Client: Which surface of the target does the binder cover?

Consultant: The target is a DUF4219 domain-containing protein from Puccinia sorghi, possibly just one domain of it. The binder, a nanobody, covers a loop and a neighbouring helix near its C-terminus. All structures and outcomes here are computed predictions, not laboratory measurements.

Client: Here are the sequences, each numbered sequentially rather than by an antibody scheme.

Target: MEKLDLIYLKLAIDSVPVLTQDNYSIWHTRILNYFDILKIKDYFLEGKGAISKDDSRNVRTILTAKIDASVHANVITHLNKDGALLIWKAIINFFASQHAN

Starting nanobody: QVQLQESGGGLVQAGGSLRLSCAASGNTDTIVTSGWYRQAPGKEREFVASIDRDDDTDYADSVKGRFTISRDNAKNTVYLQMNSLKPEDTAVYYCAVLANDVLDPLKVTIYWGQGTQVTVSS

Structure prediction before any mutation:
């Protein structure tokens, strides 16, 4: 991991707000920028494939740190808490279902 | 789509044992995590145990050391071995799986079995 990559990664993480009911659009944009810096954006956009265990742990940690308690209670379960992609899908589906009726 | 069928429930004396089974059918290759929940009368459904594709397990504190979850991939079946049963373990036990959606790659779905009654008498 190069020093420039570490600097950009820290800036991306710091720019991600805590997800609430009111800020999904900006949170989503900033999380995708973080995925882009890690070069794993397509994995989350496509919802399939594989990423390294280190990347999975890092994403899982950031996703759980950057959602508020109310969102956490609605999306994180004992069945998905250990999977970065599972957590991502749960968040996306929760906010998509609010538009569906 | 995934269908789940539980079996193995019944009436047992305190200190006894039961083994629950959950057979999965349908699109079983989409299953990522399997688990057991339980619901006692008048209470919310609660987590009991889970197992993922790597055989990593998790347990509720109230059952640790007494219950063991395992999987037989050839049979698409998940088991819950329940030892040292207590009256407070009395509940309907539900098998649950978290599965990737076949059509929407950004969606996951939880599927539930119908439940099997476990009654532990003093």
């Amino acid at each position: 991991m190069e020093k420039l990559d570490l600097i950009y990664l820290k800036l991306a993480i710091d720019s991600v707000p805590v997800l609430t009911q009111d800020n999904y659009s900006i949170w989503h944009t900033r999380i995708l920028n973080y995925f882009d810096i890690l070069k794993i954006k397509d994995y989350f956009l496509e919802g399939k494939g594989a990423i390294s265990k280190d990347d999975s742990r890092n994403v899982r940690t950031i996703l759980t740190a950057k959602i508020d308690a109310s969102v956490h209670a609605n999306v994180i379960t004992h069945l998905n808490k250990d999977g970065a992609l599972l957590i991502w899908k749960a968040i996306i589906n929760f906010f998509a279902s609010q538009h569906a009726n | 789509q995934v269908q789940l069928q539980e079996s193995g429930g019944g009436l047992v004396q305190a200190g006894g044992s039961l083994r629950l089974s959950c057979a999965a059918s349908g699109n079983t290759d989409t299953i990522v995590t399997s688990g057991w929940y339980r619901q006692a009368p008048g209470k919310e459904r609660e987590f009991v145990a889970s197992i993922d594709r790597d055989d990593d397990t998790d347990y509720a504190d109230s059952v640790k050391g007494r219950f063991t979850i395992s999987r037989d991939n050839a049979k698409n079946t998940v088991y819950l071995q329940m030892n040292s049963l207590k009256p407070e373990d009395t509940a309907v036990y539900y098998c649950a799986v978290l599965a990737n959606d076949v059509l929407d790659p950004l969606k996951v779905t939880i599927y539930w079995g119908q439940g099997t009654q476990v009654t532990v008498s003093s």

What happens if the binder's Leu106, in CDR3, goes to Glu?

Consultant: That is predicted to impair binding severely. Leu106 only grazes the target's Phe44 to Gly47 and Lys89, yet the mutant has no reliable pose. A negative charge may be unwelcome beside hydrophobic residues and the target's Glu46. We keep the starting sequence as the working design.

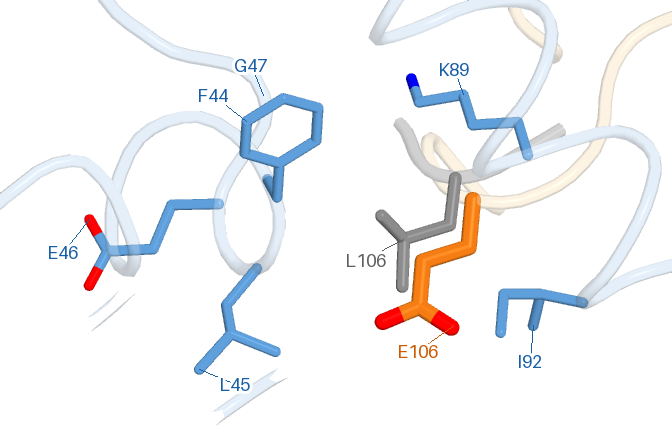
Leu106 to Glu near the target's Phe44 to Gly47, Lys89 and Ile92, with the old side chain gray, the new one orange and target residues blue. Throughout, dashed lines are the polar contacts of just the one model drawn; the description keeps to bonds found in a majority of the models.

Client: And Leu98 to Gly, also in CDR3?

Consultant: It is predicted to be very damaging. Leu98 rests against the target's Leu79, Asn80 and Leu86, and with glycine no convincing pose emerges. Removing the side chain probably leaves a hydrophobic gap.

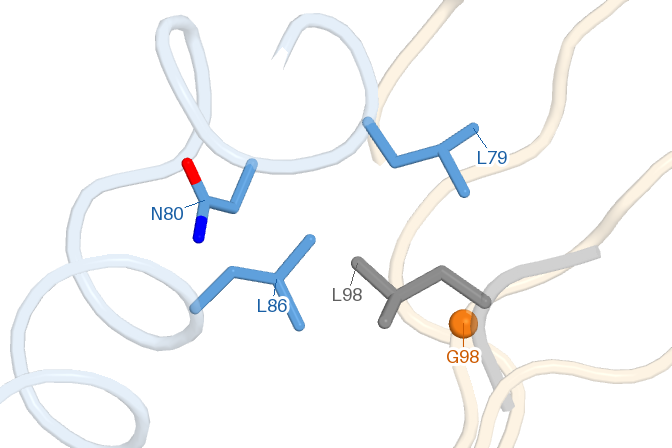
Leu98 to Gly, with the target's Leu79, Asn80 and Leu86.

Client: What about Val32 to Met in CDR1?

Consultant: This is predicted to be tolerated, without gain. Val32 lies against the target's Leu86, whereas Met32 meets the target's Asn58 in a different pose, so this is more than a local swap. The working design stays.

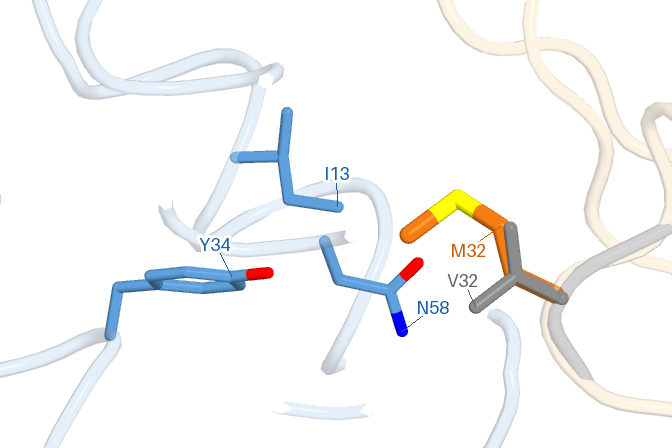
Val32 to Met, with the old binder overlaid on the new pose, and the target's Ile13, Tyr34 and Asn58.

Client: Suppose CDR3 takes both Ala96 to Phe and Asn100 to Asp?

Consultant: Together they are predicted to impair binding greatly. Ala96 brushes the target's Leu79 and Asn100 hydrogen-bonds to its Lys89, but the mutant finds no dependable pose. Either the added bulk or the new charge could be responsible.

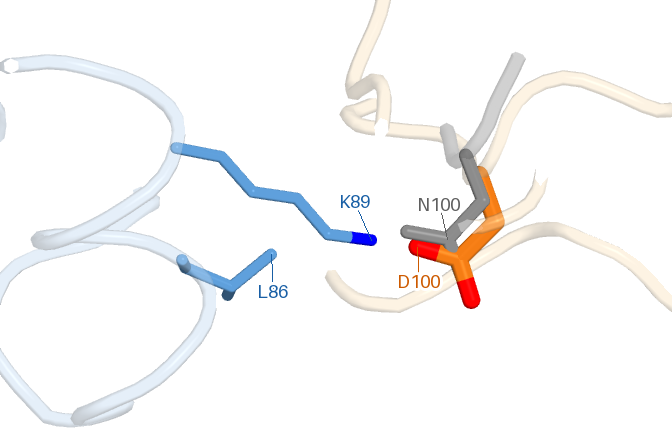
Asn100 to Asp, with the mutant overlaid on the earlier pose, and the target's Leu86 and Lys89.

Client: How does Pro105 to His in CDR3 fare?

Consultant: Predicted binding is essentially unchanged, so it is not adopted. Both residues hydrogen-bond to the target's Lys89 through their backbone, which may explain the tolerance. The binder's Leu106 gains a backbone bond to the target's Asn93, with no net benefit.

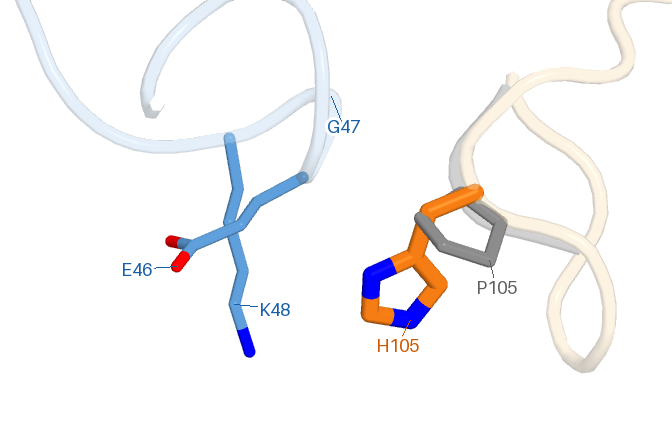
Pro105 to His, with the target's Glu46, Gly47 and Lys48.

Client: And Pro105 to Glu with Ile110 to Leu, both in CDR3?

Consultant: The pair is predicted to be neutral and is left behind. Glu105 keeps the backbone bond and contacts the target's Lys48, while Leu110 has less contact with the target's Leu79 than isoleucine does. The binder's Leu98 loses the target's Leu86, and the binder's Asp58 nears the target's like-charged Asp82. Gains and losses may cancel.

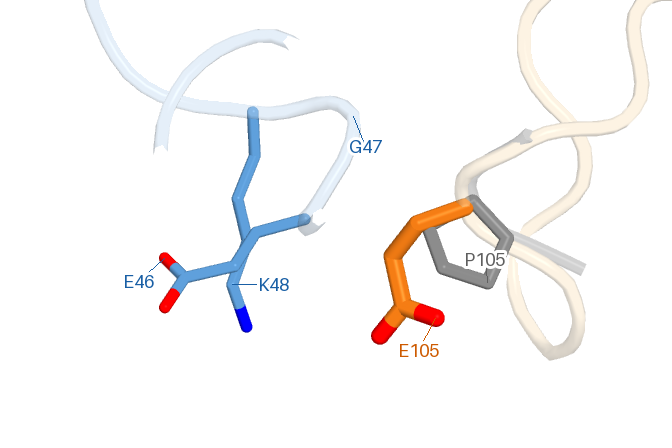
Pro105 to Glu, with the target's Glu46, Gly47 and Lys48.

Client: What does Val32 to Glu do?

Consultant: It is predicted to improve binding, and this mutant becomes the working design. Glu32 still sits against the target's Leu86, presumably through its carbon stem, and the binder's Leu106 gains the backbone bond to Asn93. That bond also appears in the neutral His105 mutant, so the contacts do not fully explain the gain.

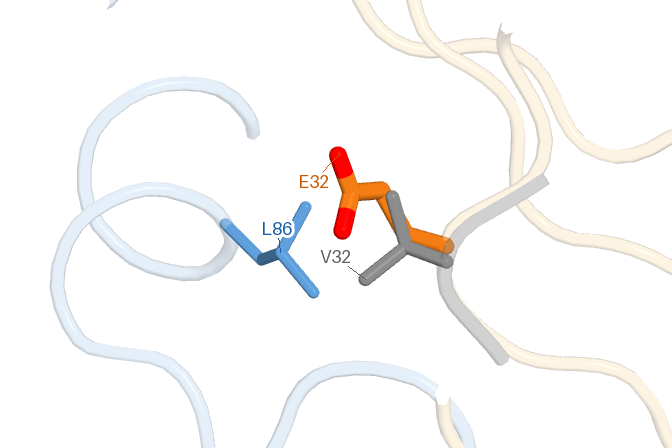
Val32 to Glu, with the target's Leu86.

Client: On that design, what about Asn100 to Ser?

Consultant: The edit is predicted to be damaging. Serine retains the hydrogen bond to the target's Lys89, and the binder's Leu106 even adds contacts with the target's Gly47 and Ile92. The loss has no obvious cause, though asparagine's longer amide may fit better.

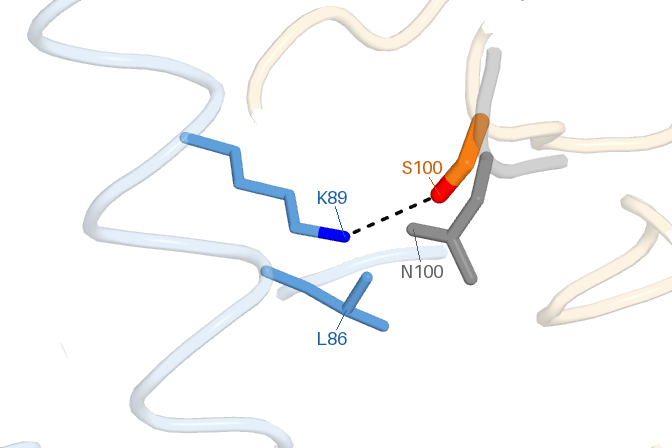
Asn100 to Ser, with the target's Leu86 and Lys89.

Client: And Asn100 to Leu?

Consultant: Leucine is predicted to impair binding sharply, leaving no trustworthy pose. It is close to asparagine in size but cannot accept a hydrogen bond from Lys89, which suggests that polarity matters here.

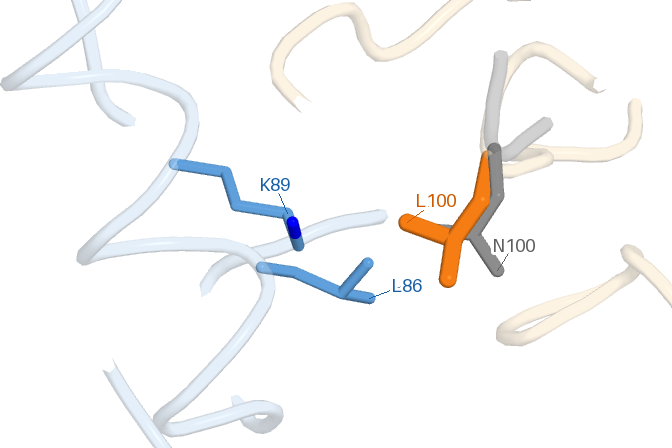
Asn100 to Leu, with the target's Leu86 and Lys89.

Client: What if Glu32 goes to Thr and Asp58, in CDR2, to Ala?

Consultant: That combination is predicted to impair binding. Glu32's contact with the target's Leu86 and Asp58's salt bridge to its Lys81 both vanish. In a changed pose, Thr32 skims the target's Asn58, and Ala58 its Glu2 and Leu4. Either lost contact might have anchored the original pose.

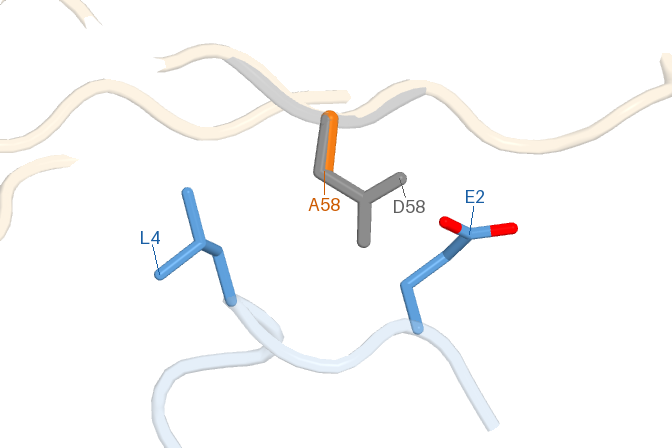
Asp58 to Ala, with the old binder overlaid on the new pose, and the target's Glu2 and Leu4.

Client: How about Asn100 to Asp with Val108 to Pro in CDR3?

Consultant: These are predicted to be highly damaging. Asp100 turns the hydrogen bond with the target's Lys89 into a salt bridge, and Pro108 lies against that lysine as valine does, but the binder's Leu106 loses its bond to Asn93. Proline may distort the loop, although Asp100 is also present in an earlier poor mutant.

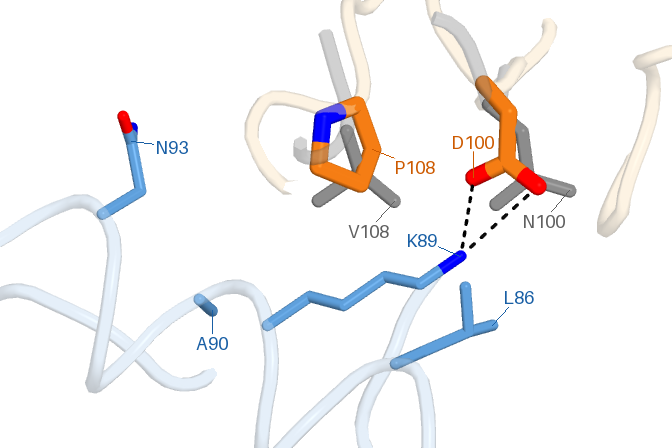
Val108 to Pro and Asn100 to Asp, with the target's Leu86, Lys89, Ala90 and Asn93.

Client: And Ile110 to Thr?

Consultant: It is predicted to be advantageous, so it joins Glu32 in the working design. Ile110 has no persistent target contact by this stage, and Thr110 only brushes the target's Leu79. That explains little, but a smaller, more polar residue may suit the interface edge.

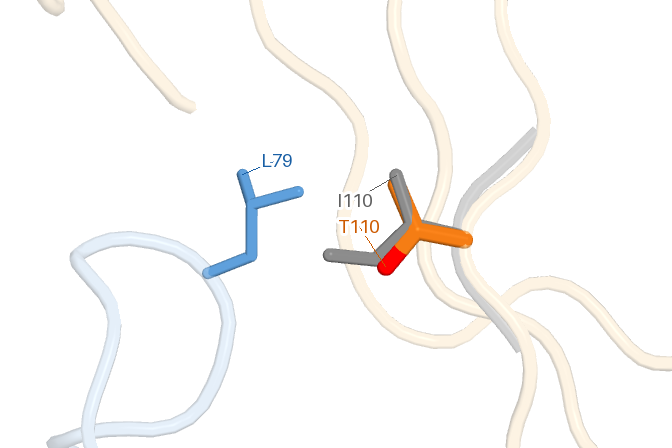
Ile110 to Thr, with the target's Leu79.

Client: What of Thr30 to Ser in CDR1 with Asp52 to Asn in CDR2?

Consultant: They are predicted to leave binding about the same and are not kept. Neither position holds a lasting contact with the target, before or after.

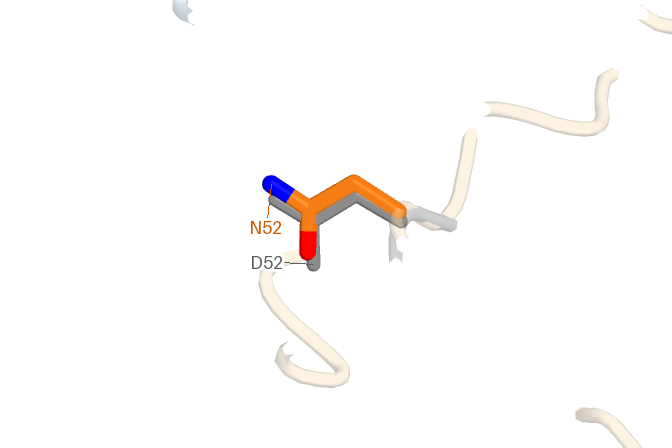
Asp52 to Asn, with no target residue near enough to draw.

Client: And Leu106 to Pro?

Consultant: Proline is predicted to impair binding badly. Leu106 now rests on the target's Ile92 and bonds through its backbone to Asn93, whereas Pro106 merely grazes Lys89 and Asn93. The binder's Pro105 also loses its bond to Lys89. Proline lacks a backbone NH and restricts the chain, probably upsetting this stretch. As with glutamate, leucine's hydrophobic reach is lost too.

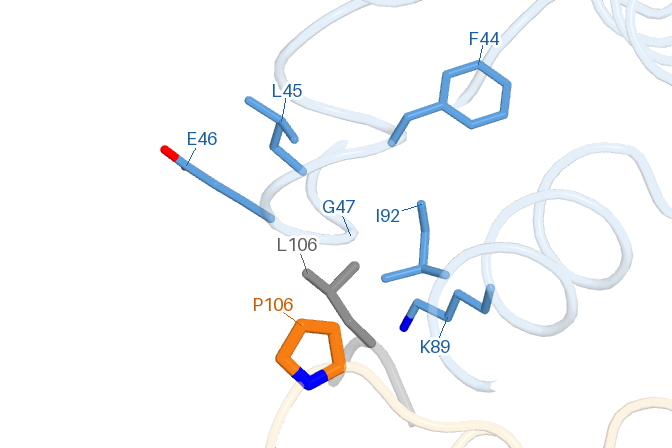
Leu106 to Pro, with the target's Phe44 to Gly47, Lys89 and Ile92.

Client: What about Asp52 to Asn with Val108 to Ile?

Consultant: This mutant is predicted to improve binding, and both edits enter the working design. Position 52 still makes no stable target contact. Like valine, Ile108 lies against the target's Lys89 and bonds through its backbone to Asn93. Its extra carbon may cover the lysine's stem better, but neither edit appears alone, so the credit cannot be assigned.

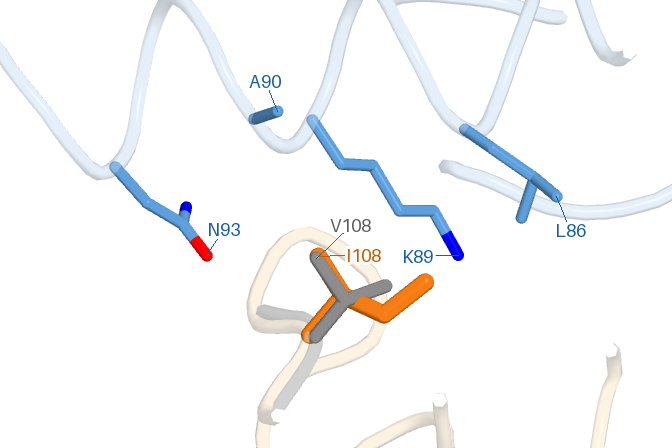
Val108 to Ile, with the target's Leu86, Lys89, Ala90 and Asn93.

Client: And Asp29 to Gly in CDR1?

Consultant: It is predicted to be tolerated, with no advantage, and is not retained. Neither residue consistently touches the target, though the binder's Leu98 loses contact with the target's Leu86.

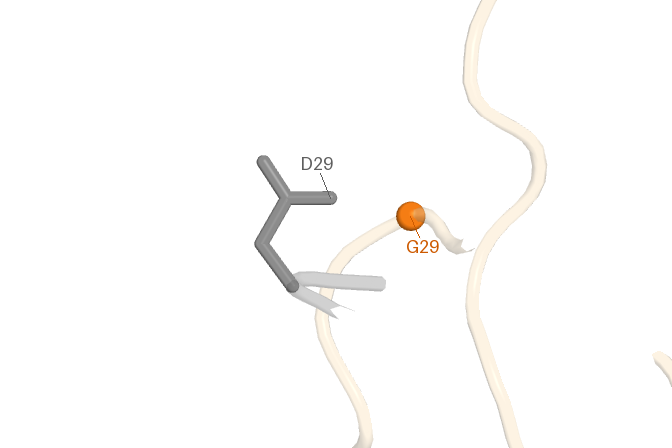
Asp29 to Gly, with the old binder overlaid on the new pose and no target residue near enough to draw.

Client: Which design is best overall?

Consultant: The one carrying Val32 to Glu, Asp52 to Asn, Val108 to Ile and Ile110 to Thr. It is predicted to bind far better than the start, with a confidently modelled interface.

Its sequence is: QVQLQESGGGLVQAGGSLRLSCAASGNTDTIETSGWYRQAPGKEREFVASINRDDDTDYADSVKGRFTISRDNAKNTVYLQMNSLKPEDTAVYYCAVLANDVLDPLKITTYWGQGTQVTVSS

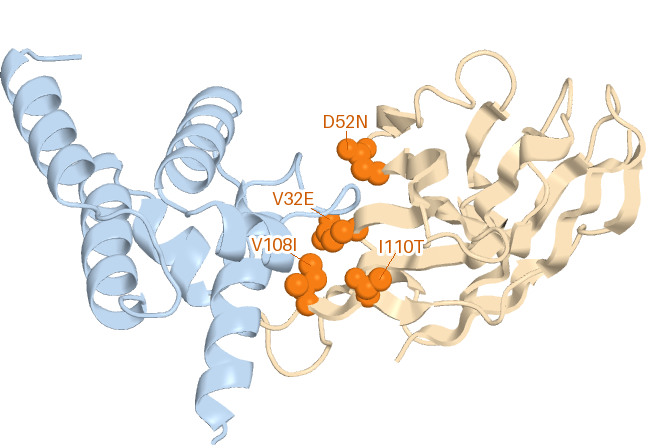
The final complex, with the target pale blue, the binder pale orange and side chains that differ from the start as orange spheres.

Client: So what does this target want from a binder?

Consultant: The predictions favor hydrophobic cover for the target's Leu79 and Leu86, notably from the binder's Leu98, with Glu32 also on Leu86. The binder's Thr33 and framework Tyr37 meet Leu79, its framework Phe47 meets His78, and its acidic Asp58 pairs with Lys81, though none of these four is varied alone.

Along the target's helix, they favor a neutral amide at binder position 100 facing Lys89, leucine at 106 against Leu45 and Ile92, and a branched hydrophobic residue at 108. Backbone bonds run from binder position 105 to Lys89 and from 106 and 108 to Asn93. Position 105 accepts varied side chains, and threonine suits 110.

They argue against glycine at 98, serine or leucine at 100, and glutamate or proline at 106. Phe96, Asp100, Pro108, Thr32 and Ala58 in the binder are suspect, but only from paired edits.